The target is the iron complex transport system substrate-binding protein.

Target sequence: MSFLNAVINKLEDEVLSEELQERVDLIQHKIKFMEQVTVACLDTENHLNFDLEGIINDAGGVLQADISQARVLIYLEKGAGMLEMMGIVPSLLNKDWPAVEYNRVYLLDDQAAEASDASAMVALLEDIAEMLYPGYFIFGNEGKNWSSFGV

Starting minibinder sequence: NNDDEDREAFEEFKRVIEEFLGENNNEAAREFRRFVRVYERDPDSDEAERALRKFFVAFARDYVGEDNPELRRAMRRFIRNFEAR

Modelled complex:
Amino acid sequence: MSFLNAVINKLEDEVLSEELQERVDLIQHKIKFMEQVTVACLDTENHLNFDLEGIINDAGGVLQADISQARVLIYLEKGAGMLEMMGIVPSLLNKDWPAVEYNRVYLLDDQAAEASDASAMVALLEDIAEMLYPGYFIFGNEGKNWSSFGV
Amino acid sequence: NNDDEDREAFEEFKRVIEEFLGENNNEAAREFRRFVRVYERDPDSDEAERALRKFFVAFARDYVGEDNPELRRAMRRFIRNFEAR
């Protein structure tokens, strides 16, 4: 049972619960036979963040404690907007990291990352799945909730 | 007071970026000069924000991994003032 299935099962609103479950199931079904993606989540001091582990696992990711083992980096900083991260993050990167070499560095908006209710958590799941499996999903939030750095 | 902080943050940002870029004429340097012109004309314009974003993209392409704590501090100070407008 996934992290989000447990969250959704607690909802009293049956229409919302059904909608959110369908969105989670679509992602889970599509990624079921795909290789998991190693991920590190970082703040702008390159400190590891594990708060999103449940949602990242549901999206097909596996959080790493070693940045050099991550194929994807997701930067998020509490209190920092996307523009601040665009300015700061490039100097924090190491060219020897696989995620940097293959241009798999993403910036996640602080408010989107809070994901404080079930609907926001599912929206975050969708965004993370799009980051982890480029070309397989399009949810329409790139440029709003998150960005690739495009280097 | 706010105007003084905004001016100080911009001037520090400009000084640190120009010192870091030196005499280079790469994409980052060209986009920075464009940003400065647009920003000094109208700091609150949508064009200034677009120019800043374009500079940051070029900066990343030319300088990824070039760690500089002074540059990060100046960027953070300036950007936070810029976003608070």
């Amino acid at each position: 049972m996934s992290f989000l299935n447990a969250v959704i099962n607690k909802l009293e609103d049956e229409v919302l619960s059904e909608e959110l479950q369908e969105r989670v199931d679509l992602i889970q079904h599509k990624i079921k036979f795909m290789e998991q993606v190693t991920v590190a989540c970082l703040d702008t001091e390159n400190h590891l963040n594990f708060d999103l582990e449940g949602i990242i696992n549901d999206a097909g990711g596996v959080l790493q404690a070693d940045i050099s083992q991550a194929r994807v980096l997701i930067y998020l900083e509490k209190g920092a907007g996307m523009l601040e991260m665009m300015g700061i993050v490039p100097s924090l990167l190491n060219k020897d990291w696989p995620a940097v070499e293959y241009n798999r560095v993403y910036l996640l908006d602080d408010q989107a990352a809070e994901a404080s209710d079930a609907s926001a958590m599912v929206a975050l799941l969708e965004d993370i799945a799009e980051m982890l499996y480029p070309g397989y999903f399009i949810f329409g939030n790139e440029g709003k909730n998150w960005s690739s750095f495009g280097v | 007071n706010n105007d003084d902080e905004d001016r100080e943050a911009f001037e520090e940002f400009k000084r640190v970026i120009e010192e870091f870029l030196g005499e280079n004429n790469n994409e980052a340097a060209r986009e920075f000069r464009r940003f400065v012109r647009v920003y000094e004309r109208d700091p609150d314009s949508d064009e200034a924000e677009r120019a800043l974003r374009k500079f940051f993209v070029a900066f990343a392409r030319d300088y990824v991994g070039e760690d500089n704590p002074e540059l990060r501090r100046a960027m953070r100070r300036f950007i936070r003032n810029f976003e608070a407008r």

Every structure and binding outcome described here comes from computation rather than measurement.

The first variant puts glycine in place of Asp67 and isoleucine in place of Met75 in the binder, and is predicted to be beneficial. Ile75, on helix 4, rests against target Gly87 and Ile88 as methionine did, while loop position 67 still only grazes target Ser91. Binder Arg72 gains a hydrogen bond to that serine. A more flexible loop or a stiffer hydrophobic side chain may help seat the helix. Both edits enter the baseline, the best design so far.

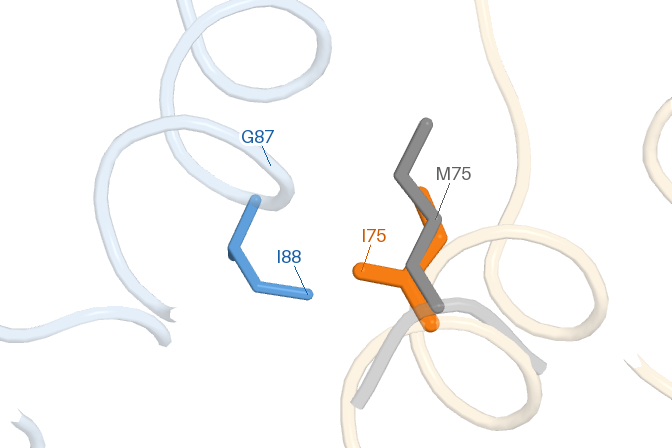
Isoleucine in place of Met75 beside target Gly87 and Ile88, with the old side chain gray, the new one orange and target residues blue. Only one of the repeated predictions is pictured each time, with dashes for its possible hydrogen bonds; the discussion ignores those that don't recur across predictions.

Next come arginine in place of Val57, tyrosine in place of Phe59 and glutamine in place of Glu66, together computed to be favorable. On helix 3, Val57 hardly reached target Met86, whereas arginine lies against it and hydrogen-bonds to target Ser147 and the backbone of Ser148. Tyr59 meets target Pro90, where phenylalanine had no lasting contact, and Gln66 stays peripheral. The added helix 3 contacts probably explain the gain, and all three edits are carried forward.

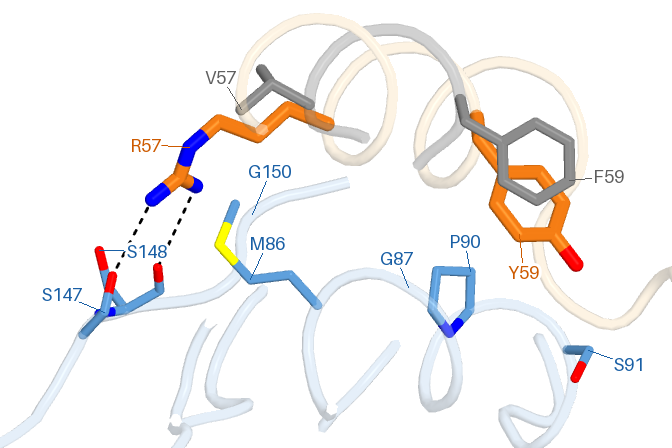
Arginine in place of Val57 and tyrosine in place of Phe59, with target Met86, Pro90, Ser147 and Ser148.

A variant with methionine in place of Leu52, methionine in place of Arg61 and leucine in place of Ile75 is predicted to be harmful. Met52 still meets target Leu83, but Met61 gives up a faint contact with target Gly150 and Val151. Leu75 keeps target Ile88 and loses Gly87, suggesting that the side chain's branching matters here. Binder Arg57 also loses its hydrogen bonds. The baseline stands.

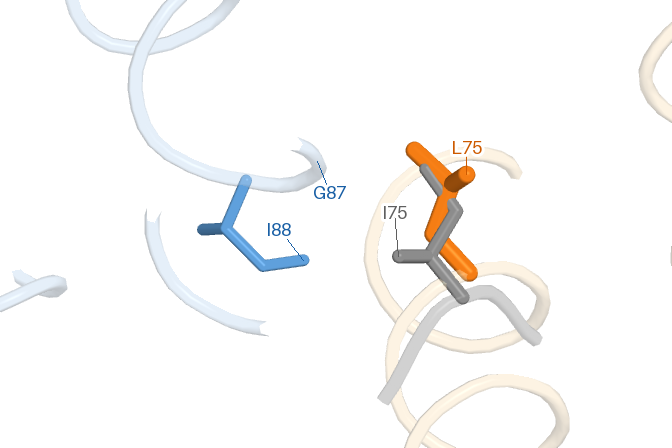
Leucine in place of Ile75, next to target Gly87 and Ile88.

Valine in place of Ala60, paired with lysine in place of Arg72, is predicted to be strongly deleterious. Val60 adds bulk yet reaches only the target residues alanine did, Pro90 and Phe149. Lys72 trades the hydrogen bond to target Ser91 for one to the backbone of target Thr44 and a salt bridge with Glu45. Meanwhile, binder Arg53 leaves target Met86 and binder Arg57 releases target Ser147. A new salt bridge does not guarantee a better design, and neither edit is kept.

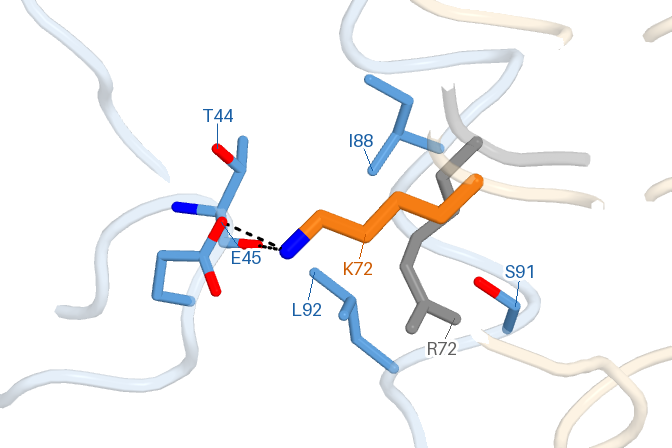
Lysine in place of Arg72, among target Thr44, Glu45, Ile88, Ser91 and Leu92.

With lysine in place of Arg53 and tyrosine in place of Arg57, the change is predicted to be neutral. Lys53 keeps target Met86 and adds Leu83. Tyr57 preserves the contact with target Met86 and the hydrogen bond to Ser147, and its ring meets target Phe149, perhaps offsetting the lost bond to the Ser148 backbone. The baseline retains its arginines.

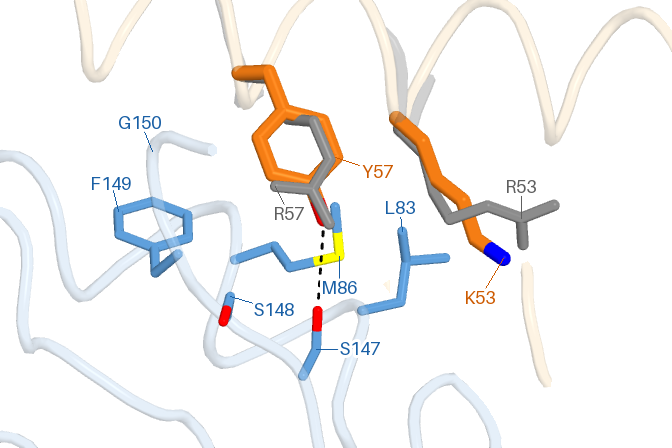
Tyrosine in place of Arg57 and lysine in place of Arg53, with target Leu83, Met86, Ser147 and Phe149.

Putting alanine in place of Gly65 and lysine in place of Arg80 is computed to be unfavorable. Ala65 retains the loop's backbone hydrogen bond with target Pro90 and adds contacts with Leu93, Asn94 and Lys95. Lys80, though still positive, loses arginine's salt bridge with target Glu84, possibly for lack of reach. Binder Arg57's hydrogen bonds disappear too, and the variant is dropped.

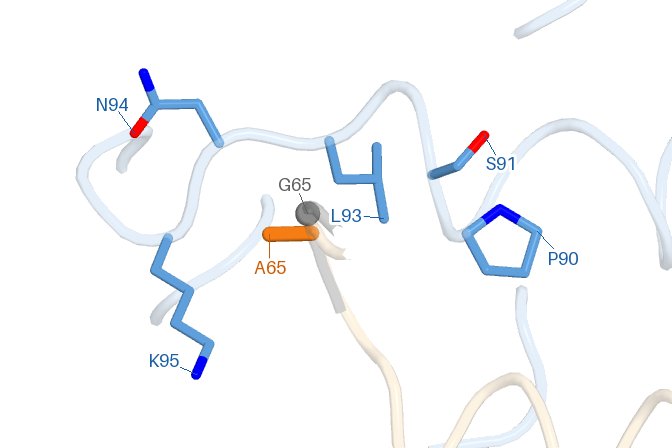
Alanine in place of Gly65, near target Pro90, Leu93, Asn94 and Lys95.

Arginine in place of Phe56, methionine in place of Tyr63 and asparagine in place of Gln66 are together predicted to be very harmful. The complex cannot be modelled reliably, so the new contacts are unknown. In the baseline, which stays, Phe56 covers target Leu83, Met86 and Gly87, while the other edited positions are marginal. A charge on that nonpolar patch is a plausible cause.

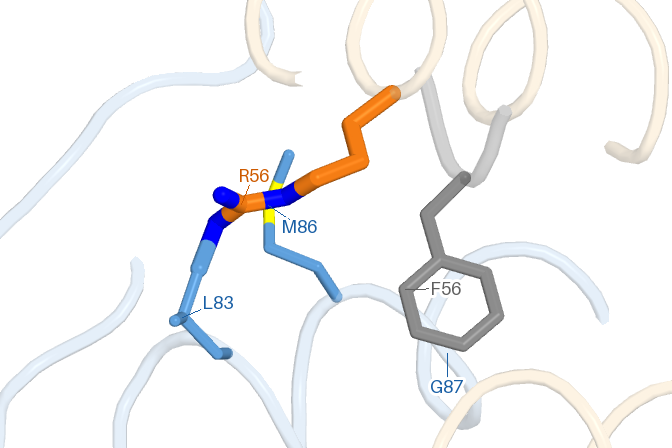
Arginine in place of Phe56, with target Leu83, Met86 and Gly87.

Another variant has serine in place of Gly65, leucine in place of Gly67 and histidine in place of Ile79. It is computed to be highly unfavorable and is set aside, again without a trustworthy bound arrangement. The glycines may permit a loop shape that other residues resist, and polar histidine may fit poorly where isoleucine lay against target Leu83 and Glu84.

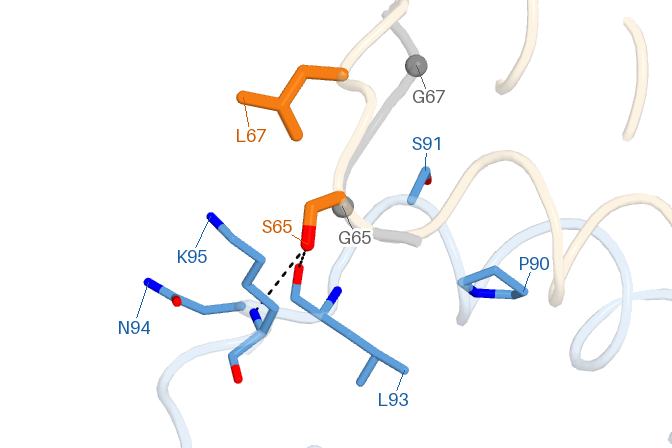
Serine in place of Gly65 and leucine in place of Gly67, with target Pro90, Ser91 and Leu93.

Tyrosine in place of Phe56 with isoleucine in place of Glu83 is predicted to be deleterious. Tyr56 covers the same target residues as phenylalanine. Ile83 removes a negative charge near target Glu84 but nearly loses touch with target Leu83, and binder Arg57 sheds its hydrogen bonds. Any relief of repulsion seems to be outweighed, so the baseline holds.

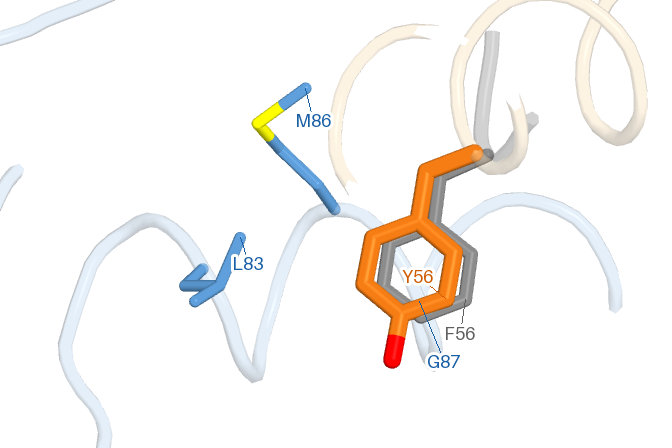
Tyrosine in place of Phe56, beside target Leu83, Met86 and Gly87.

The pairing of phenylalanine in place of Leu52 and leucine in place of Ile75 is predicted to be severely harmful. Phe52 contacts target Leu83 as leucine did, and Leu75 again misses target Gly87. Binder Glu83 gains a hydrogen bond to the target backbone, but binder Arg57 loses its hydrogen bonds and Arg76 its bond to target Thr44. The altered shapes may shift both helices, and neither edit is adopted.

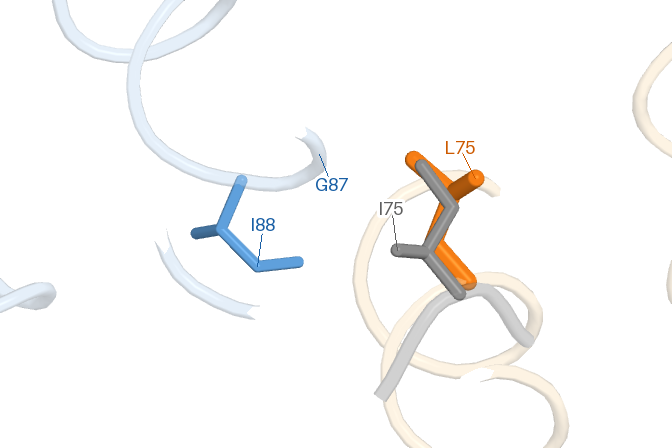
Leucine in place of Ile75, with target Gly87 and Ile88.

Arginine in place of Glu49, tryptophan in place of Gln66 and lysine in place of Arg80 make a variant that is computed to be strongly unfavorable. Binder positions 49 and 66 only skim the target, before and after. Lys80 once more fails to hold target Glu84, and binder Arg57's hydrogen bonds are lost. The larger side chains at the rim appear to offer nothing in return, and the baseline is unchanged.

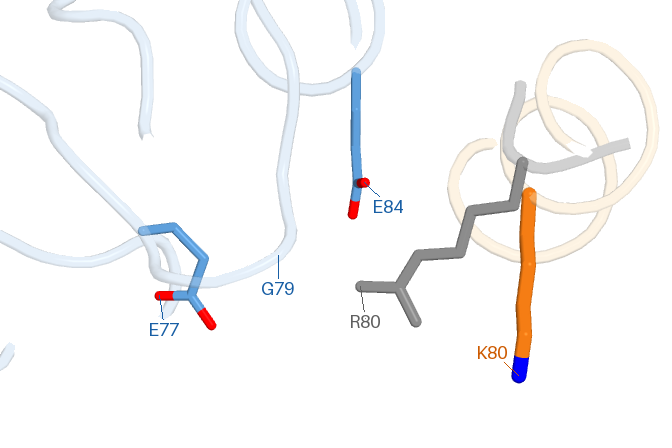
Lysine in place of Arg80, with target Glu77, Gly79 and Glu84.

Introducing lysine in place of Glu49 and asparagine in place of Gly65 is predicted to be highly deleterious. Lys49 loses an already faint contact with target Leu83. Asn65 keeps the backbone bond to target Pro90 and leans on Leu93, but binder Val64 comes off that leucine and Arg57 loses its hydrogen bonds. A side chain at position 65 may displace the loop. Both edits are discarded.

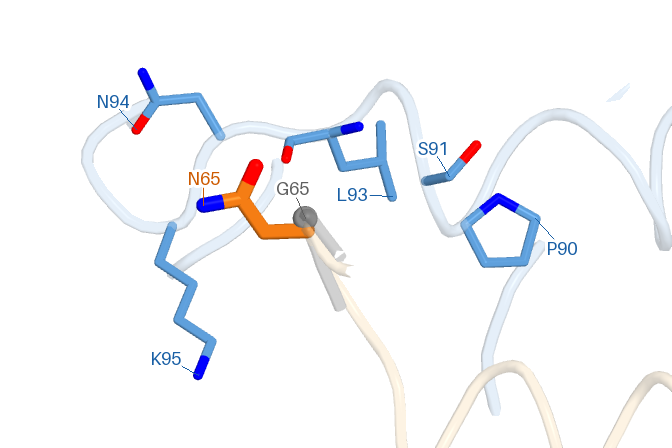
Asparagine in place of Gly65, near target Pro90 and Leu93.

Leucine in place of Ala60 with valine in place of Ile79 is predicted to be helpful. Leu60 keeps alanine's contacts with target Pro90 and Phe149 and extends to Gly150 and Val151, while binder Arg57 now also lies against target Phe149. The smaller Val79 preserves the contacts with target Leu83 and Glu84. Better filling of the nonpolar space by the target's C-terminus is the likely benefit, although the edits are not tested separately. Both join the baseline.

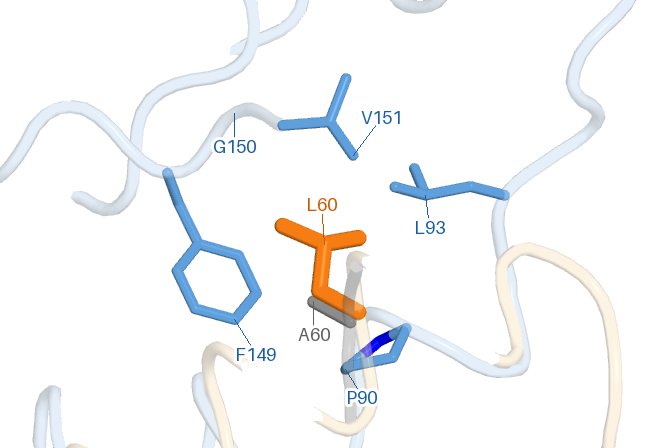
Leucine in place of Ala60, among target Pro90, Phe149, Gly150 and Val151.

On this baseline, a variant with phenylalanine in place of Leu52, methionine in place of Phe56 and tyrosine in place of Val79 is computed to be very unfavorable. Phe52 stays on target Leu83, whereas Met56 leaves it and picks up target Pro90. Tyr79 adds hydrogen bonds to the backbone of target Leu83 and Glu84, but binder Arg57 loses target Met86 and Ser147. Rearranging the aromatic bulk probably unsettles the fit, and the edits are rejected.

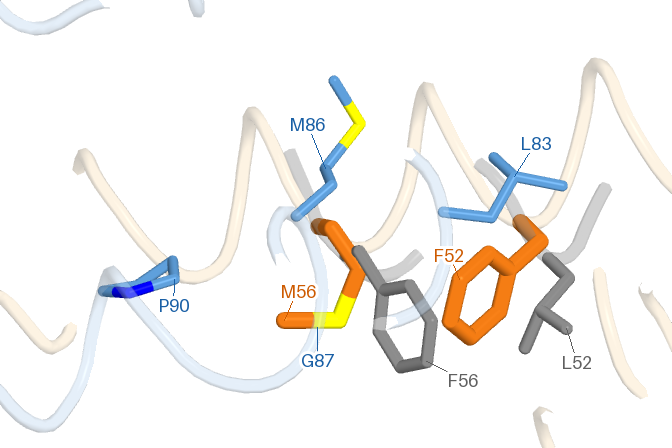
Methionine in place of Phe56 and phenylalanine in place of Leu52, with target Leu83, Met86, Gly87 and Pro90.

Histidine in place of Gly67 plus lysine in place of Glu83 is predicted to be very harmful. His67, like glycine, merely brushes target Ser91. Lys83 might be expected to attract target Glu84, yet it makes no stable contact and forfeits glutamate's contact with target Leu83. Binder Arg57 also slips off target Phe149. Lost packing or reduced loop freedom could be responsible, and the baseline remains.

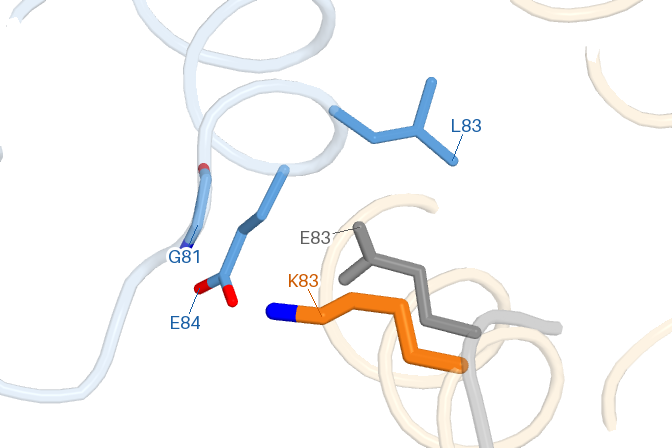
Lysine in place of binder Glu83, with target Gly81, Leu83 and Glu84.

With glycine in place of Leu52 and isoleucine in place of Gln66, the result is predicted to be strongly deleterious. Gly52 has no side chain to cover target Leu83, and glycine generally weakens helices. Ile66 stays at the fringe. Other contacts reshuffle, with binder Tyr59 gaining target Gly87 while binder Leu60 loses target Gly150. Neither edit goes forward.

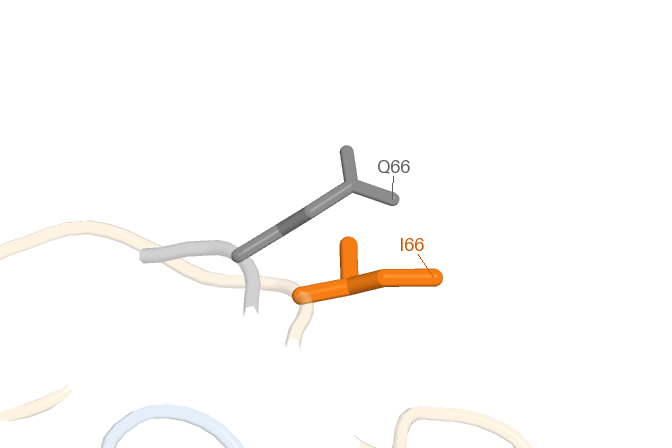
Isoleucine in place of Gln66, with no target residue near enough to draw.

A variant carrying leucine in place of Phe56 and isoleucine in place of Arg80 is computed to be highly unfavorable. Leu56 reaches target Leu83 and Met86 but not Gly87, whose exposed backbone probably suits a flat ring. Ile80 touches target Glu84 but cannot form the salt bridge. Binder Leu52 and Arg53 also lose their packing, and the baseline is kept.

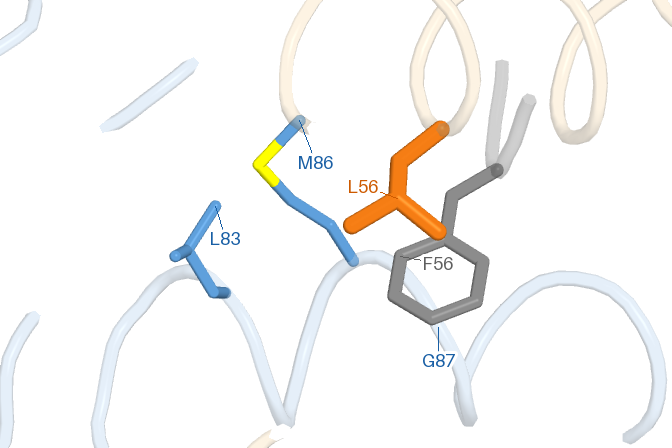
Leucine in place of Phe56, beside target Leu83, Met86 and Gly87.

Combining serine in place of Phe56, isoleucine in place of Leu60 and isoleucine in place of Tyr63 is predicted to be severely deleterious. Small, polar Ser56 retains only target Met86. Ile60 falls short of target Gly150 and Val151, as valine did, suggesting that branching near the backbone is a poor fit. New contacts from Ile63 to target Pro90 and Ser91, and from binder Glu83 to the target backbone, apparently cannot compensate. The variant is dropped.

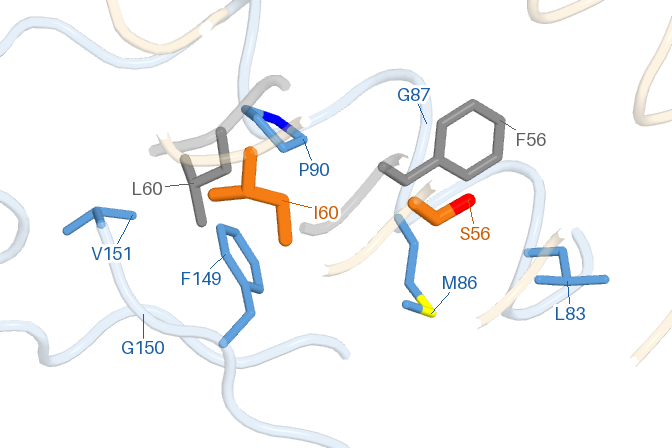
Isoleucine in place of Leu60 and serine in place of Phe56, with target Met86, Pro90, Phe149 and Val151.

Tyrosine in place of Phe56 alongside glutamine in place of Tyr59 is predicted to be harmful. Both positions keep their target partners, so their own contacts do not explain the result. Binder Arg57 loses its hydrogen bonds, as in the earlier Tyr56 variant, and Leu60 loses target Gly150. The extra hydroxyl may nudge helix 3, though it is never tested alone. The baseline stands.

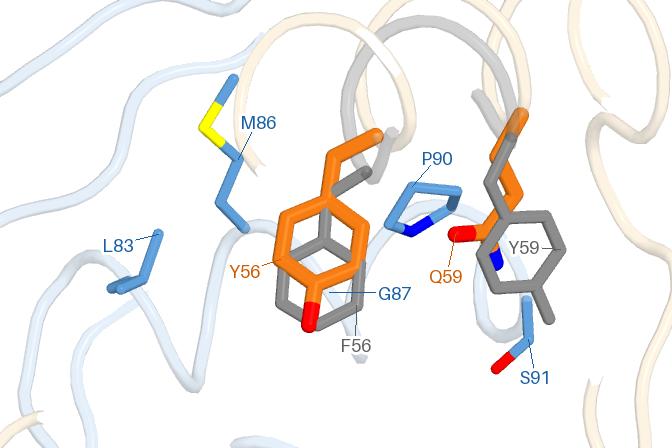
Tyrosine in place of Phe56 and glutamine in place of Tyr59, with target Leu83, Met86, Gly87 and Pro90.

The best design overall carries Arg57, Tyr59, Leu60, Gln66, Gly67, Ile75 and Val79. This set of edits is predicted to be strongly beneficial relative to the start, and the interface is modelled with confidence.

Final sequence: NNDDEDREAFEEFKRVIEEFLGENNNEAAREFRRFVRVYERDPDSDEAERALRKFFRAYLRDYVGQGNPELRRAIRRFVRNFEAR

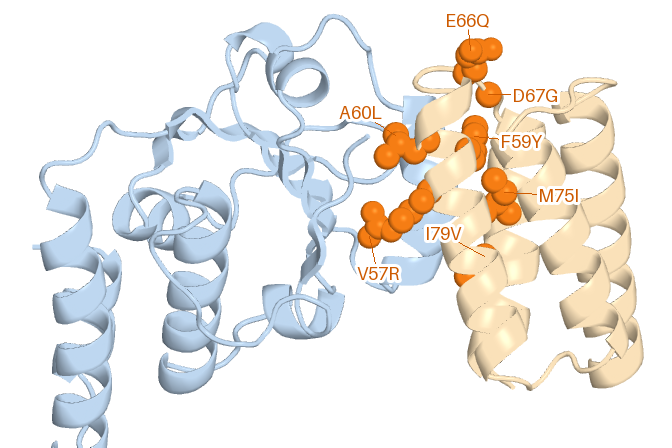
The whole final complex, with the target pale blue, the binder pale orange and side chains that differ from the start as orange spheres.

The predictions favor a binder that covers the target's largely nonpolar stretch from Leu83 to Pro90 with closely fitted side chains, though each preference is inferred from grouped edits. On binder helix 3, that means leucine at 52, phenylalanine at 56, tyrosine at 59 and leucine at 60, which reaches the target's C-terminus. Position 57 suits a long side chain that both packs and hydrogen-bonds to target Ser147, such as arginine or perhaps tyrosine.

On helix 4, they favor isoleucine at 75 and a compact hydrophobic residue at 79. Arginines supply the polar contacts, from 72 to target Ser91 and from 76 and 80 to target Glu84. The connecting loop fares best with glycine at 65, whose backbone bonds to target Pro90, and at 67.

The predictions argue against replacing binder Phe56 or Arg80, placing rings at 52 or 79, using valine or isoleucine at 60 or leucine at 75, and changing binder Glu83 on charge alone. They favor new contacts that leave the existing ones intact.